Student: The target is a putative gamma-glutamylcyclotransferase from Ogataea.

Target sequence: MDGLSLFCYGPTVSPDVVFEVLDTDPDSSNLHIYKARLPDHKQVAVRNASYSAVIPHQGDYVDGLLVDGLSDQDLRHMDYFEGYEFASVPVKVQLLDPIDIRHGDHDGRTEINNTTFKAGLCYIWNDSYDRLEL

Starting nanobody: EVQLVESGGGLVQPGGSLRLSCAASGSTSRILISAWYRQAPGKGRELVAGITYAGRTDYADSVKGRFTISRDNAKNTLYLQMNSLRPEDTAVYYCAFSKRNSVDDLDSAYWGQGTLVTVSS

Co-folded model of the target and the binder:
């Protein structure tokens, strides 16, 4: 797969939300989606807001999804959705289950390996930390 | 934070039309659901119509075919076109924006101040 990978958290932990933001028909999509963990980060509340943000923080982790196979156009859709408060940065994420949740194999033969890491992008808080509840 | 201001309410005769607007300002990114609710005197607040980020809509049975929700993402403005109005549509109409993918989490939504719609002959 030669596309880009994106670690999704918060509202995008639902595949339906991902396809909503990308404006993409799930039935025709070649995206692969995995349960994943982003190490050395934490999710914090945004002051006076109903949403949270992810920031680097050694020793913590965030559970979410890794979406693989994104095009450059898909990332432009995500940039628009995320706005100025978030910026995509390179990260490494741990797959929690090697089974693609859209195309999974449920016969029990898939090995789970918590040491599998993949490179990708994640939208990290990109505004003043004064706005965060640390 | 998101601030919402409704407009377009008023007095209209049965069978008439009104168009409500809701202008959003502030931190308007990551809004997944936008909706109109209404509350008649002495009654609870009820969902009238909702629209998702990509434009998928849902309507209360009592307004299907008469009301149309739409959103201009570039202007951060939510609309409700109300046609064939009936006396039972009389209520204060509120817009709500949510950064969560659920209309059931009303405590986390941003709300406007409301605009009164009166349908009376």
């Amino acid at each position: 797969m030669d596309g880009l990978s994106l670690f999704c958290y918060g509202p995008t932990v639902s595949p339906d939300v991902v396809f909503e933001v990308l404006d993409t028909d799930p039935d025709s999509s070649n995206l692969h989606i995995y349960k994943a963990r982003l190490p050395d980060h934490k999710q914090v509340a945004v002051r006076n807001a109903s949403y949270s943000a992810v920031i680097p923080h050694q020793g913590d982790y965030v559970d979410g999804l890794l979406v693989d196979g994104l095009s450059d156009q898909d990332l432009r859709h995500m940039d628009y959705f995320e706005g100025y408060e978030f910026a995509s940065v390179p990260v490494k994420v741990q797959l929690l289950d090697p089974i693609d949740i859209r195309h999974g194999d449920h016969d029990g033969r898939t090995e789970i390996n918590n040491t599998t890491f993949k490179a990708g992008l994640c939208y990290i808080w990109n505004d003043s930390y004064d706005r965060l509840e640390l | 934070e998101v601030q919402l201001v409704e407009s377009g309410g008023g007095l209209v005769q049965p069978g008439g039309s009104l168009r409500l607007s809701c202008a959003a300002s502030g931190s308007t990114s990551r809004i997944l659901i936008s909706a109109w609710y209404r509350q008649a005197p002495g009654k609870g607040r009820e969902l009238v119509a909702g629209i998702t980020y990509a434009g998928r809509t849902d309507y209360a049975d009592s307004v299907k075919g008469r009301f149309t929700i739409s959103r201009d993402n570039a202007k951060n403005t939510l609309y409700l076109q109300m046609n064939s109005l009936r006396p039972e549509d009389t209520a204060v109409y509120y817009c709500a924006f949510s950064k969560r993918n659920s209309v059931d989490d009303l405590d986390s939504a941003y709300w406007g101040q409301g605009t009164l719609v009166t349908v009376s002959s």

Tutor: All structures and binding changes here are computed predictions, not laboratory measurements.

Student: Numbering each chain sequentially, what do the nanobody replacements S29V in CDR1 and Y110K in CDR3 do?

Tutor: The variant is predicted to bind worse, with no reliable pose. S29 hydrogen-bonds to the target's E85 and E82 backbone, and Y110 to the target's S50 backbone. Valine lacks serine's hydroxyl, but either replacement could be responsible. The starting design remains the reference.

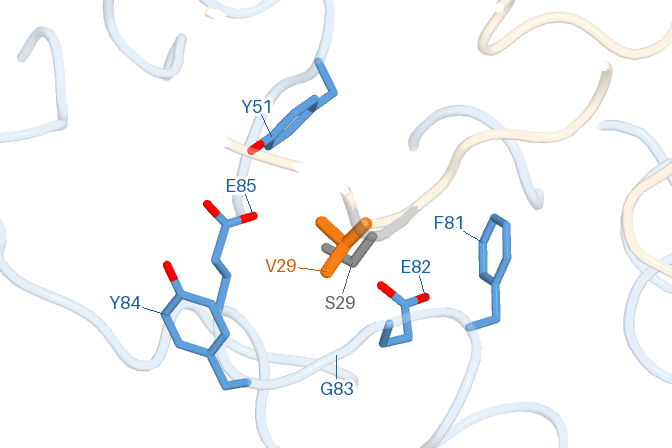
S29V near target E82 and E85, with old side chains gray, new ones orange and target residues blue. Each close-up shows one of several predicted models, with close polar atoms joined by dashes; only those that persist from model to model count as bonds in the text.

Student: What about R56Y in CDR2 with K99Y in CDR3?

Tutor: That pair underperforms in silico, and its placement is uncertain. In the reference, R56 forms a salt bridge with target E20, while K99 rests against target Y51. Neutral tyrosine cannot preserve that charge pairing.

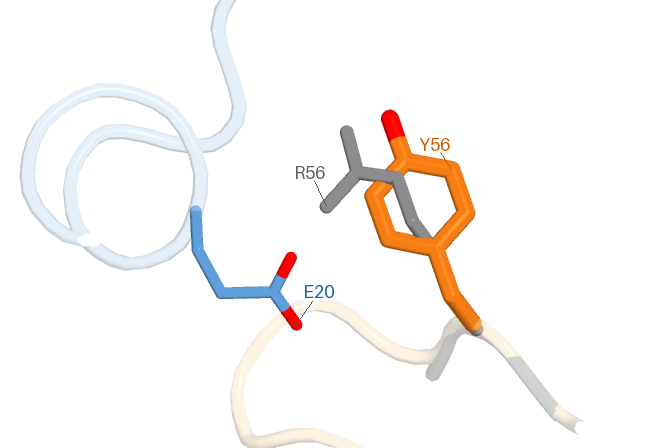
R56Y overlaid on the earlier pose, beside target E20.

Student: And R56Y with I31W in CDR1?

Tutor: It is less likely to bind, by the model, again without a dependable pose. I31 only grazes target F81, and tryptophan adds considerable bulk. The shared R56Y suggests the salt bridge matters, though neither round isolates it.

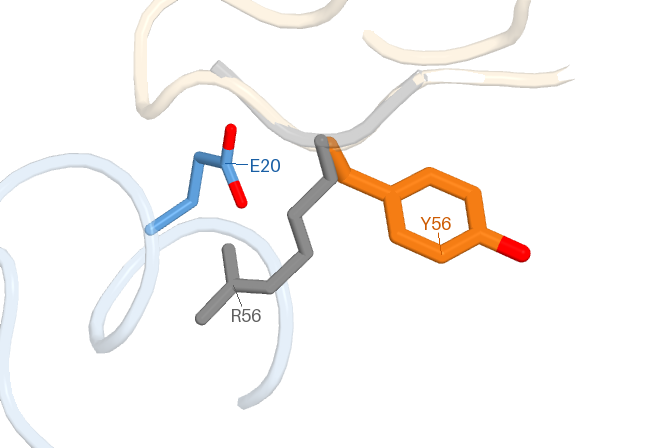
R56Y near target E20, superimposed on the earlier pose.

Student: How do R100L and N101L fare in CDR3?

Tutor: They are predicted to bind better, giving a new reference. N101 touches only target V17, whereas L101 packs against D16, V17 and E20. Leucine plausibly suits the nonpolar parts of this helix. Position 100 goes from brushing target S50 to no lasting contact, and the nanobody's A54 now reaches target D23. The two replacements share the credit.

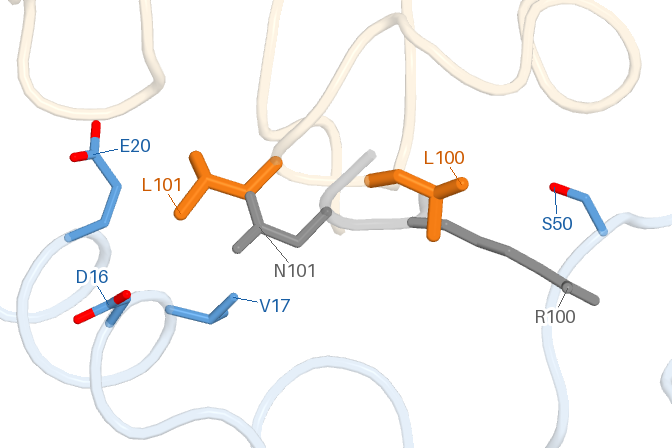
N101L and R100L with target D16, V17, E20 and S50.

Student: What happens with S27G and L32F in CDR1?

Tutor: The model rates this less likely to bind than the reference and cannot place it reliably. Glycine removes S27's hydrogen bond to target E85. L32 nestles against target V17 and F81, where a rigid ring may fit poorly.

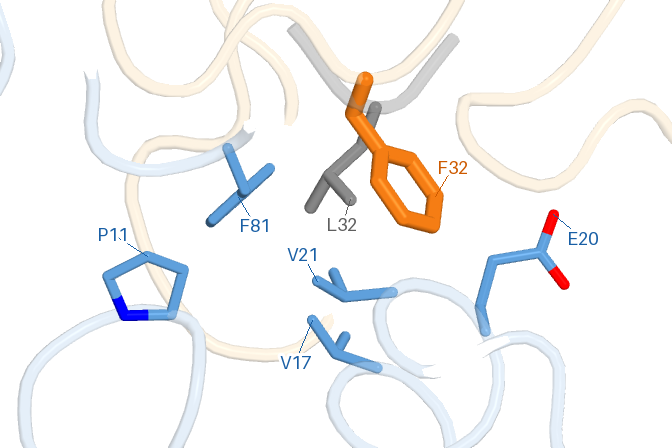
L32F among target P11, V17, V21 and F81.

Student: And R30E with L32W, in the same loop?

Tutor: Predicted binding is far worse, with no trustworthy pose. R30 forms a salt bridge with target E82, packs against F81 and F86, and hydrogen-bonds to the F81 and S52 backbones. Glutamate would probably repel E82, while tryptophan may crowd L32's place beside V17 and F81.

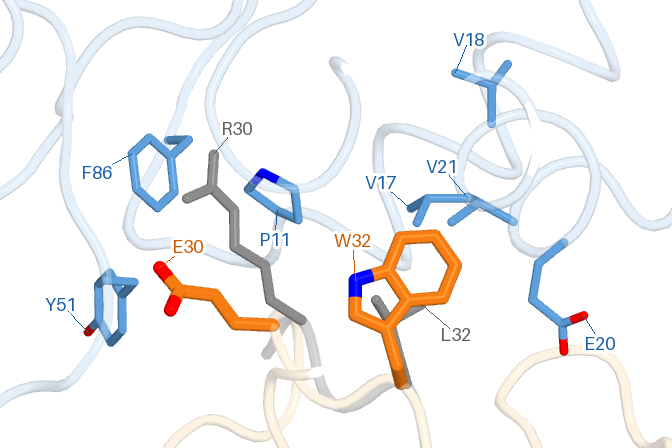
R30E and L32W overlaid on the earlier pose, near target V17, Y51 and F86.

Student: What comes of S29F with L100I?

Tutor: This outperforms in silico and becomes the reference. Position 29 trades a hydrogen bond to target E85 for packing against G83 and Y84, a loop surface that could suit a flat ring. Neither residue at 100 makes steady contact. The gain comes despite R30 losing its bond to target S52, and framework N73 losing contact with target Y80.

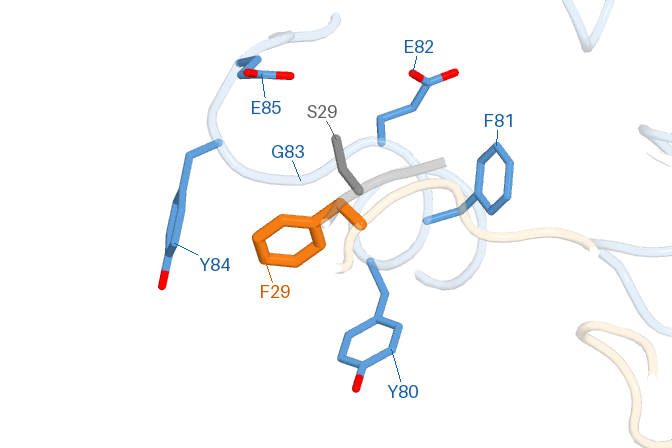
S29F beside target G83, Y84 and E85.

Student: How about A54N in CDR2 with L101F?

Tutor: They are much less likely to bind, by the model, and the pose is unresolved. A54 lies against target D23 and bonds to E20 through its backbone, while L101 covers target D16, V17 and E20. Both replacements are larger, so crowding is plausible.

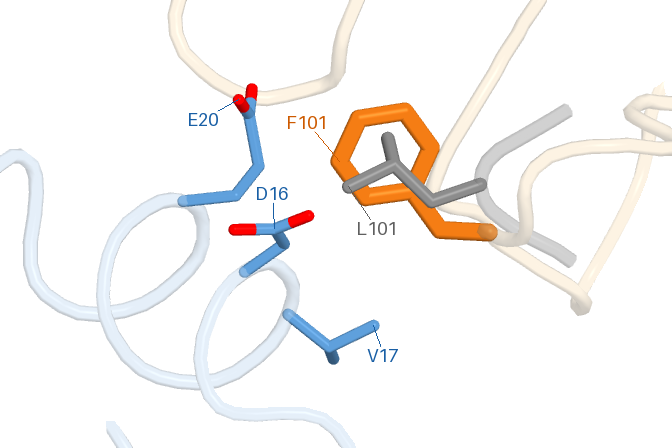
L101F superimposed on the earlier pose, with target D16, V17 and E20.

Student: What do I31P and K99T do?

Tutor: They underperform badly in silico. The pose shifts: position 31 loses its light touch on target F81, and position 99 grazes S50 instead of Y51. The nanobody's T28 gains a hydrogen bond to target Y51, but F29 leaves G83 and Y84, and R30 leaves P11. Proline may distort CDR1.

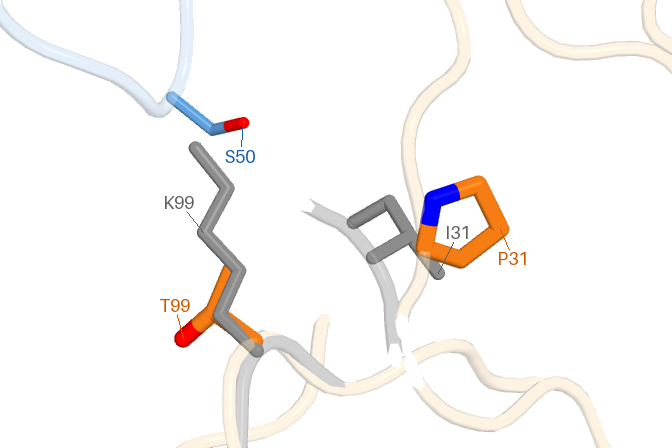
K99T and I31P with target S50, the old nanobody laid onto the new pose.

Student: Suppose R30Y, T52Y and L101G come together?

Tutor: That variant is predicted to bind far worse, without a credible pose. Tyrosine cannot reproduce R30's salt bridge to target E82 and may be too large for position 52, where threonine hydrogen-bonds to target E20. Glycine also strips away L101's packing.

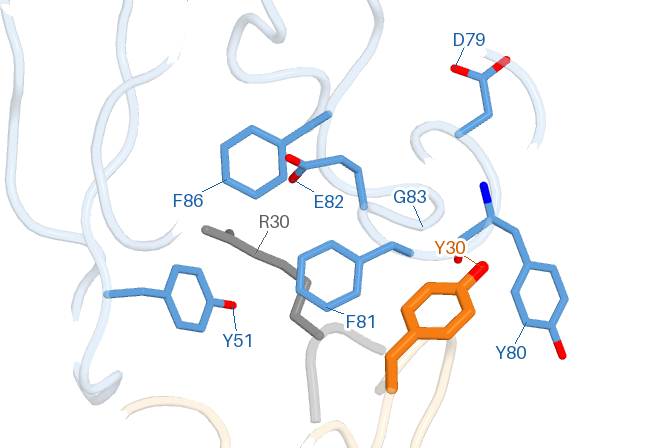
R30Y overlaid on the earlier pose, among target Y51, F81, E82 and F86.

Student: And Y53T in CDR2 with L101F?

Tutor: The model finds binding much less likely and settles on no pose. Y53 bonds to target E20 through its backbone and packs against E20, V21 and F81. Threonine probably cannot span that patch, though L101F may also contribute.

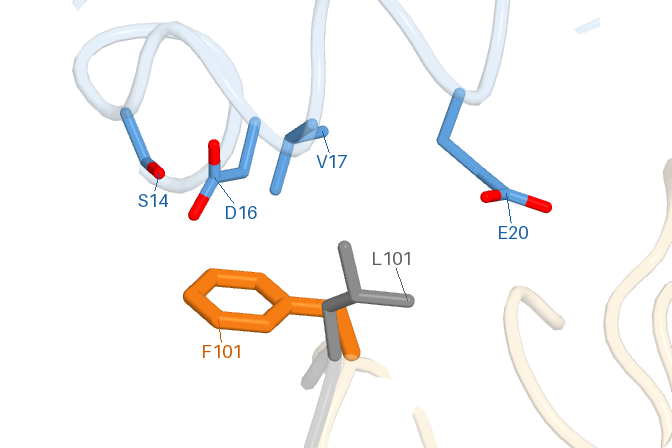
L101F on the earlier pose, near target S14, D16, V17 and E20.

Student: What about F29L with Y53E?

Tutor: In silico it falls far below the reference, with its position uncertain. Leucine replaces the ring lying on target G83 and Y84. Glutamate would put negative charge near target E20 and the nonpolar V21 and F81, a likely mismatch.

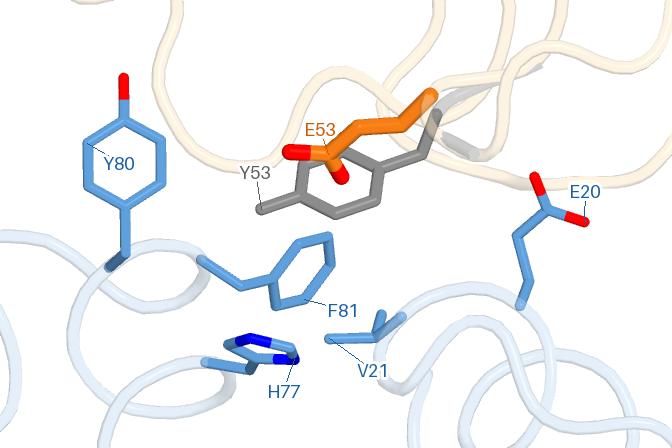
Y53E laid onto the earlier pose, by target E20, V21 and F81.

Student: How do T52V and L101I fare?

Tutor: Far worse binding is predicted, and no reliable pose emerges. Valine resembles threonine in shape but lacks the hydroxyl to bond with target E20. Isoleucine branches closer to the backbone than leucine, perhaps spoiling the fit against target D16, V17 and E20.

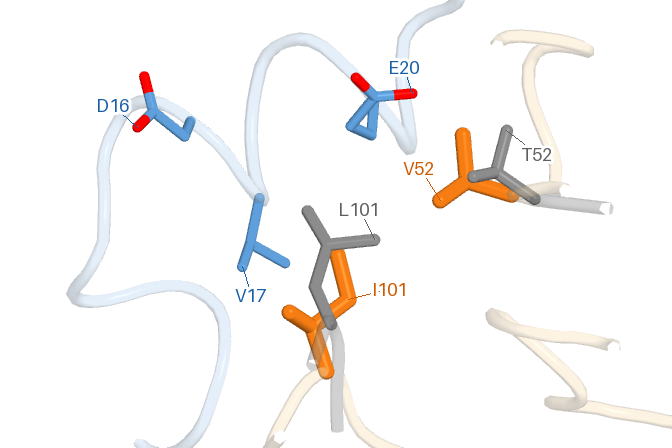
L101I and T52V beside target D16, V17 and E20.

Student: What about F29S with A109F in CDR3?

Tutor: Predicted binding is about unchanged, so the reference stays. Serine gives up packing on target G83 and Y84 for glancing contacts with F81, E82, G83 and E85, while the nanobody's S27 regains its bond to E85. Position 109 makes no steady contact either way. The ring at 29 therefore seems dispensable, at least in this combination.

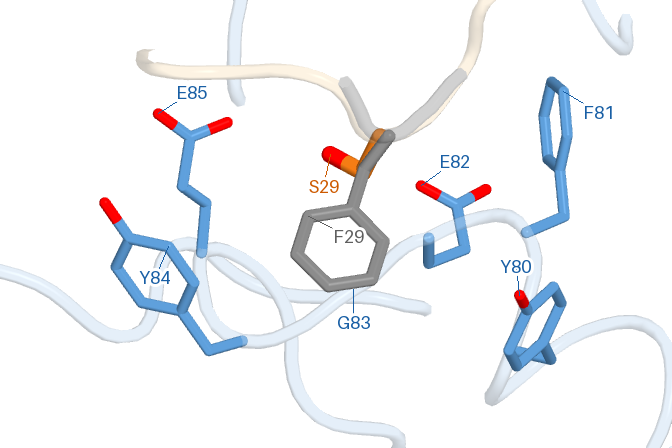
F29S beside the target stretch from Y80 to E85.

Student: And I33T in CDR1 with K99R and Y110M?

Tutor: This is more likely to bind, by the model, and all three carry into the new reference. R99 packs against target Y51, which lysine only brushed, and arginine's flat, charged tip often suits aromatic rings. Position 110 loses its faint contact with target S50, and position 33 has no steady contact before or after. R99 is a plausible contributor, but is not isolated.

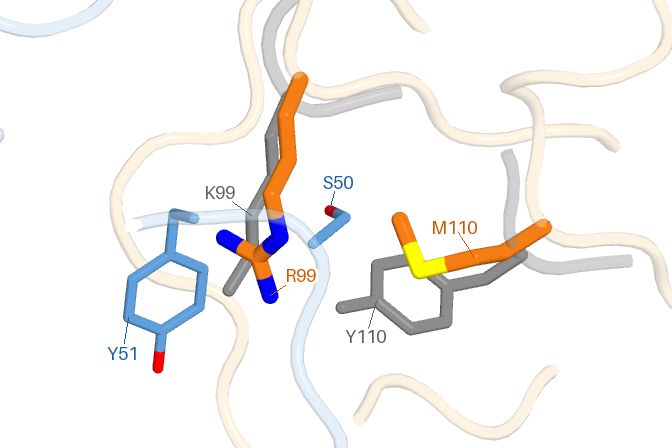
K99R and Y110M near target S50 and Y51.

Student: What do R30V and R99W do?

Tutor: They underperform heavily in silico, leaving the pose in doubt. Both arginines lie against target Y51, and R30 also packs on F81, E82 and F86. Valine probably lacks the reach, and tryptophan may be too bulky.

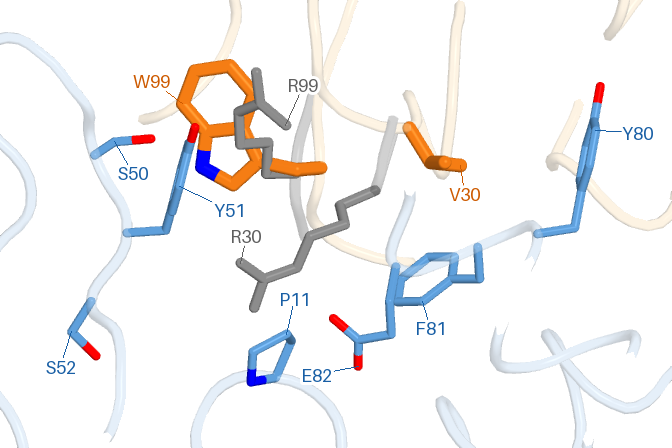
R30V and R99W overlaid on the earlier pose, near target Y51, F81 and E82.

Student: How about F29L, A54N and L101I?

Tutor: The combination is predicted to bind far worse, with no dependable placement. It alters F29's packing on target G83 and Y84, A54's on E20 and D23, and L101's on D16, V17 and E20. Each replacement also appears in another losing variant, but never alone.

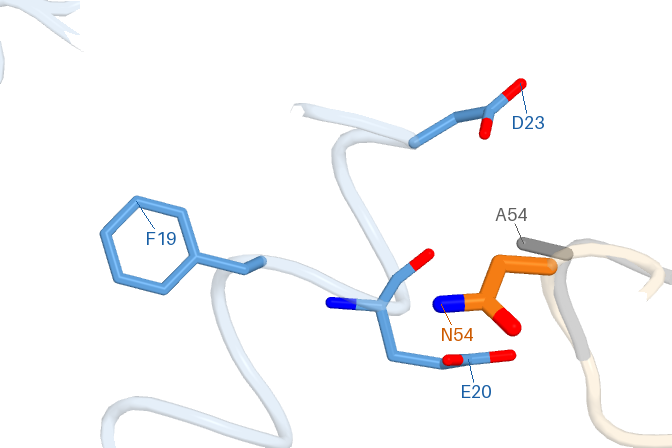
A54N superimposed on the earlier pose, beside target F19, E20 and D23.

Student: Which design is best overall?

Tutor: The one carrying S29F, I33T, K99R, R100I, N101L and Y110M. It is predicted to bind far better than the start, with a confidently modelled interface.

Final sequence: EVQLVESGGGLVQPGGSLRLSCAASGSTFRILTSAWYRQAPGKGRELVAGITYAGRTDYADSVKGRFTISRDNAKNTLYLQMNSLRPEDTAVYYCAFSRILSVDDLDSAMWGQGTLVTVSS

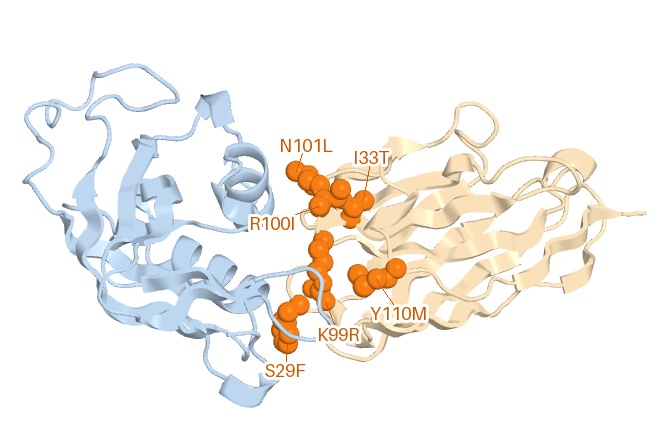
The final complex, with the target pale blue, the nanobody pale orange and changed side chains as orange spheres.

Student: What does this target want from a binder?

Tutor: The predictions favor surrounding target E20 with CDR2: a hydroxyl at 52, backbone hydrogen bonds from 53 and a small residue at 54, and positive charge at 56. They favor nonpolar packing beside it, with L32 on target V17 and F81, Y53 on V21 and F81, and L101 on D16, V17 and E20.

Long arginines suit position 30, against target Y51, F81, E82 and F86, and position 99, against Y51. Position 29 accommodates phenylalanine or serine, while 33, 100 and 110 end without steady contacts.

Since replacements always come in groups, individual preferences remain inferences. The predictions argue against negative charge near target E20 or E82, extra bulk at 32, 52 or 54, proline at 31, and giving up R30, Y53, R56 or L101.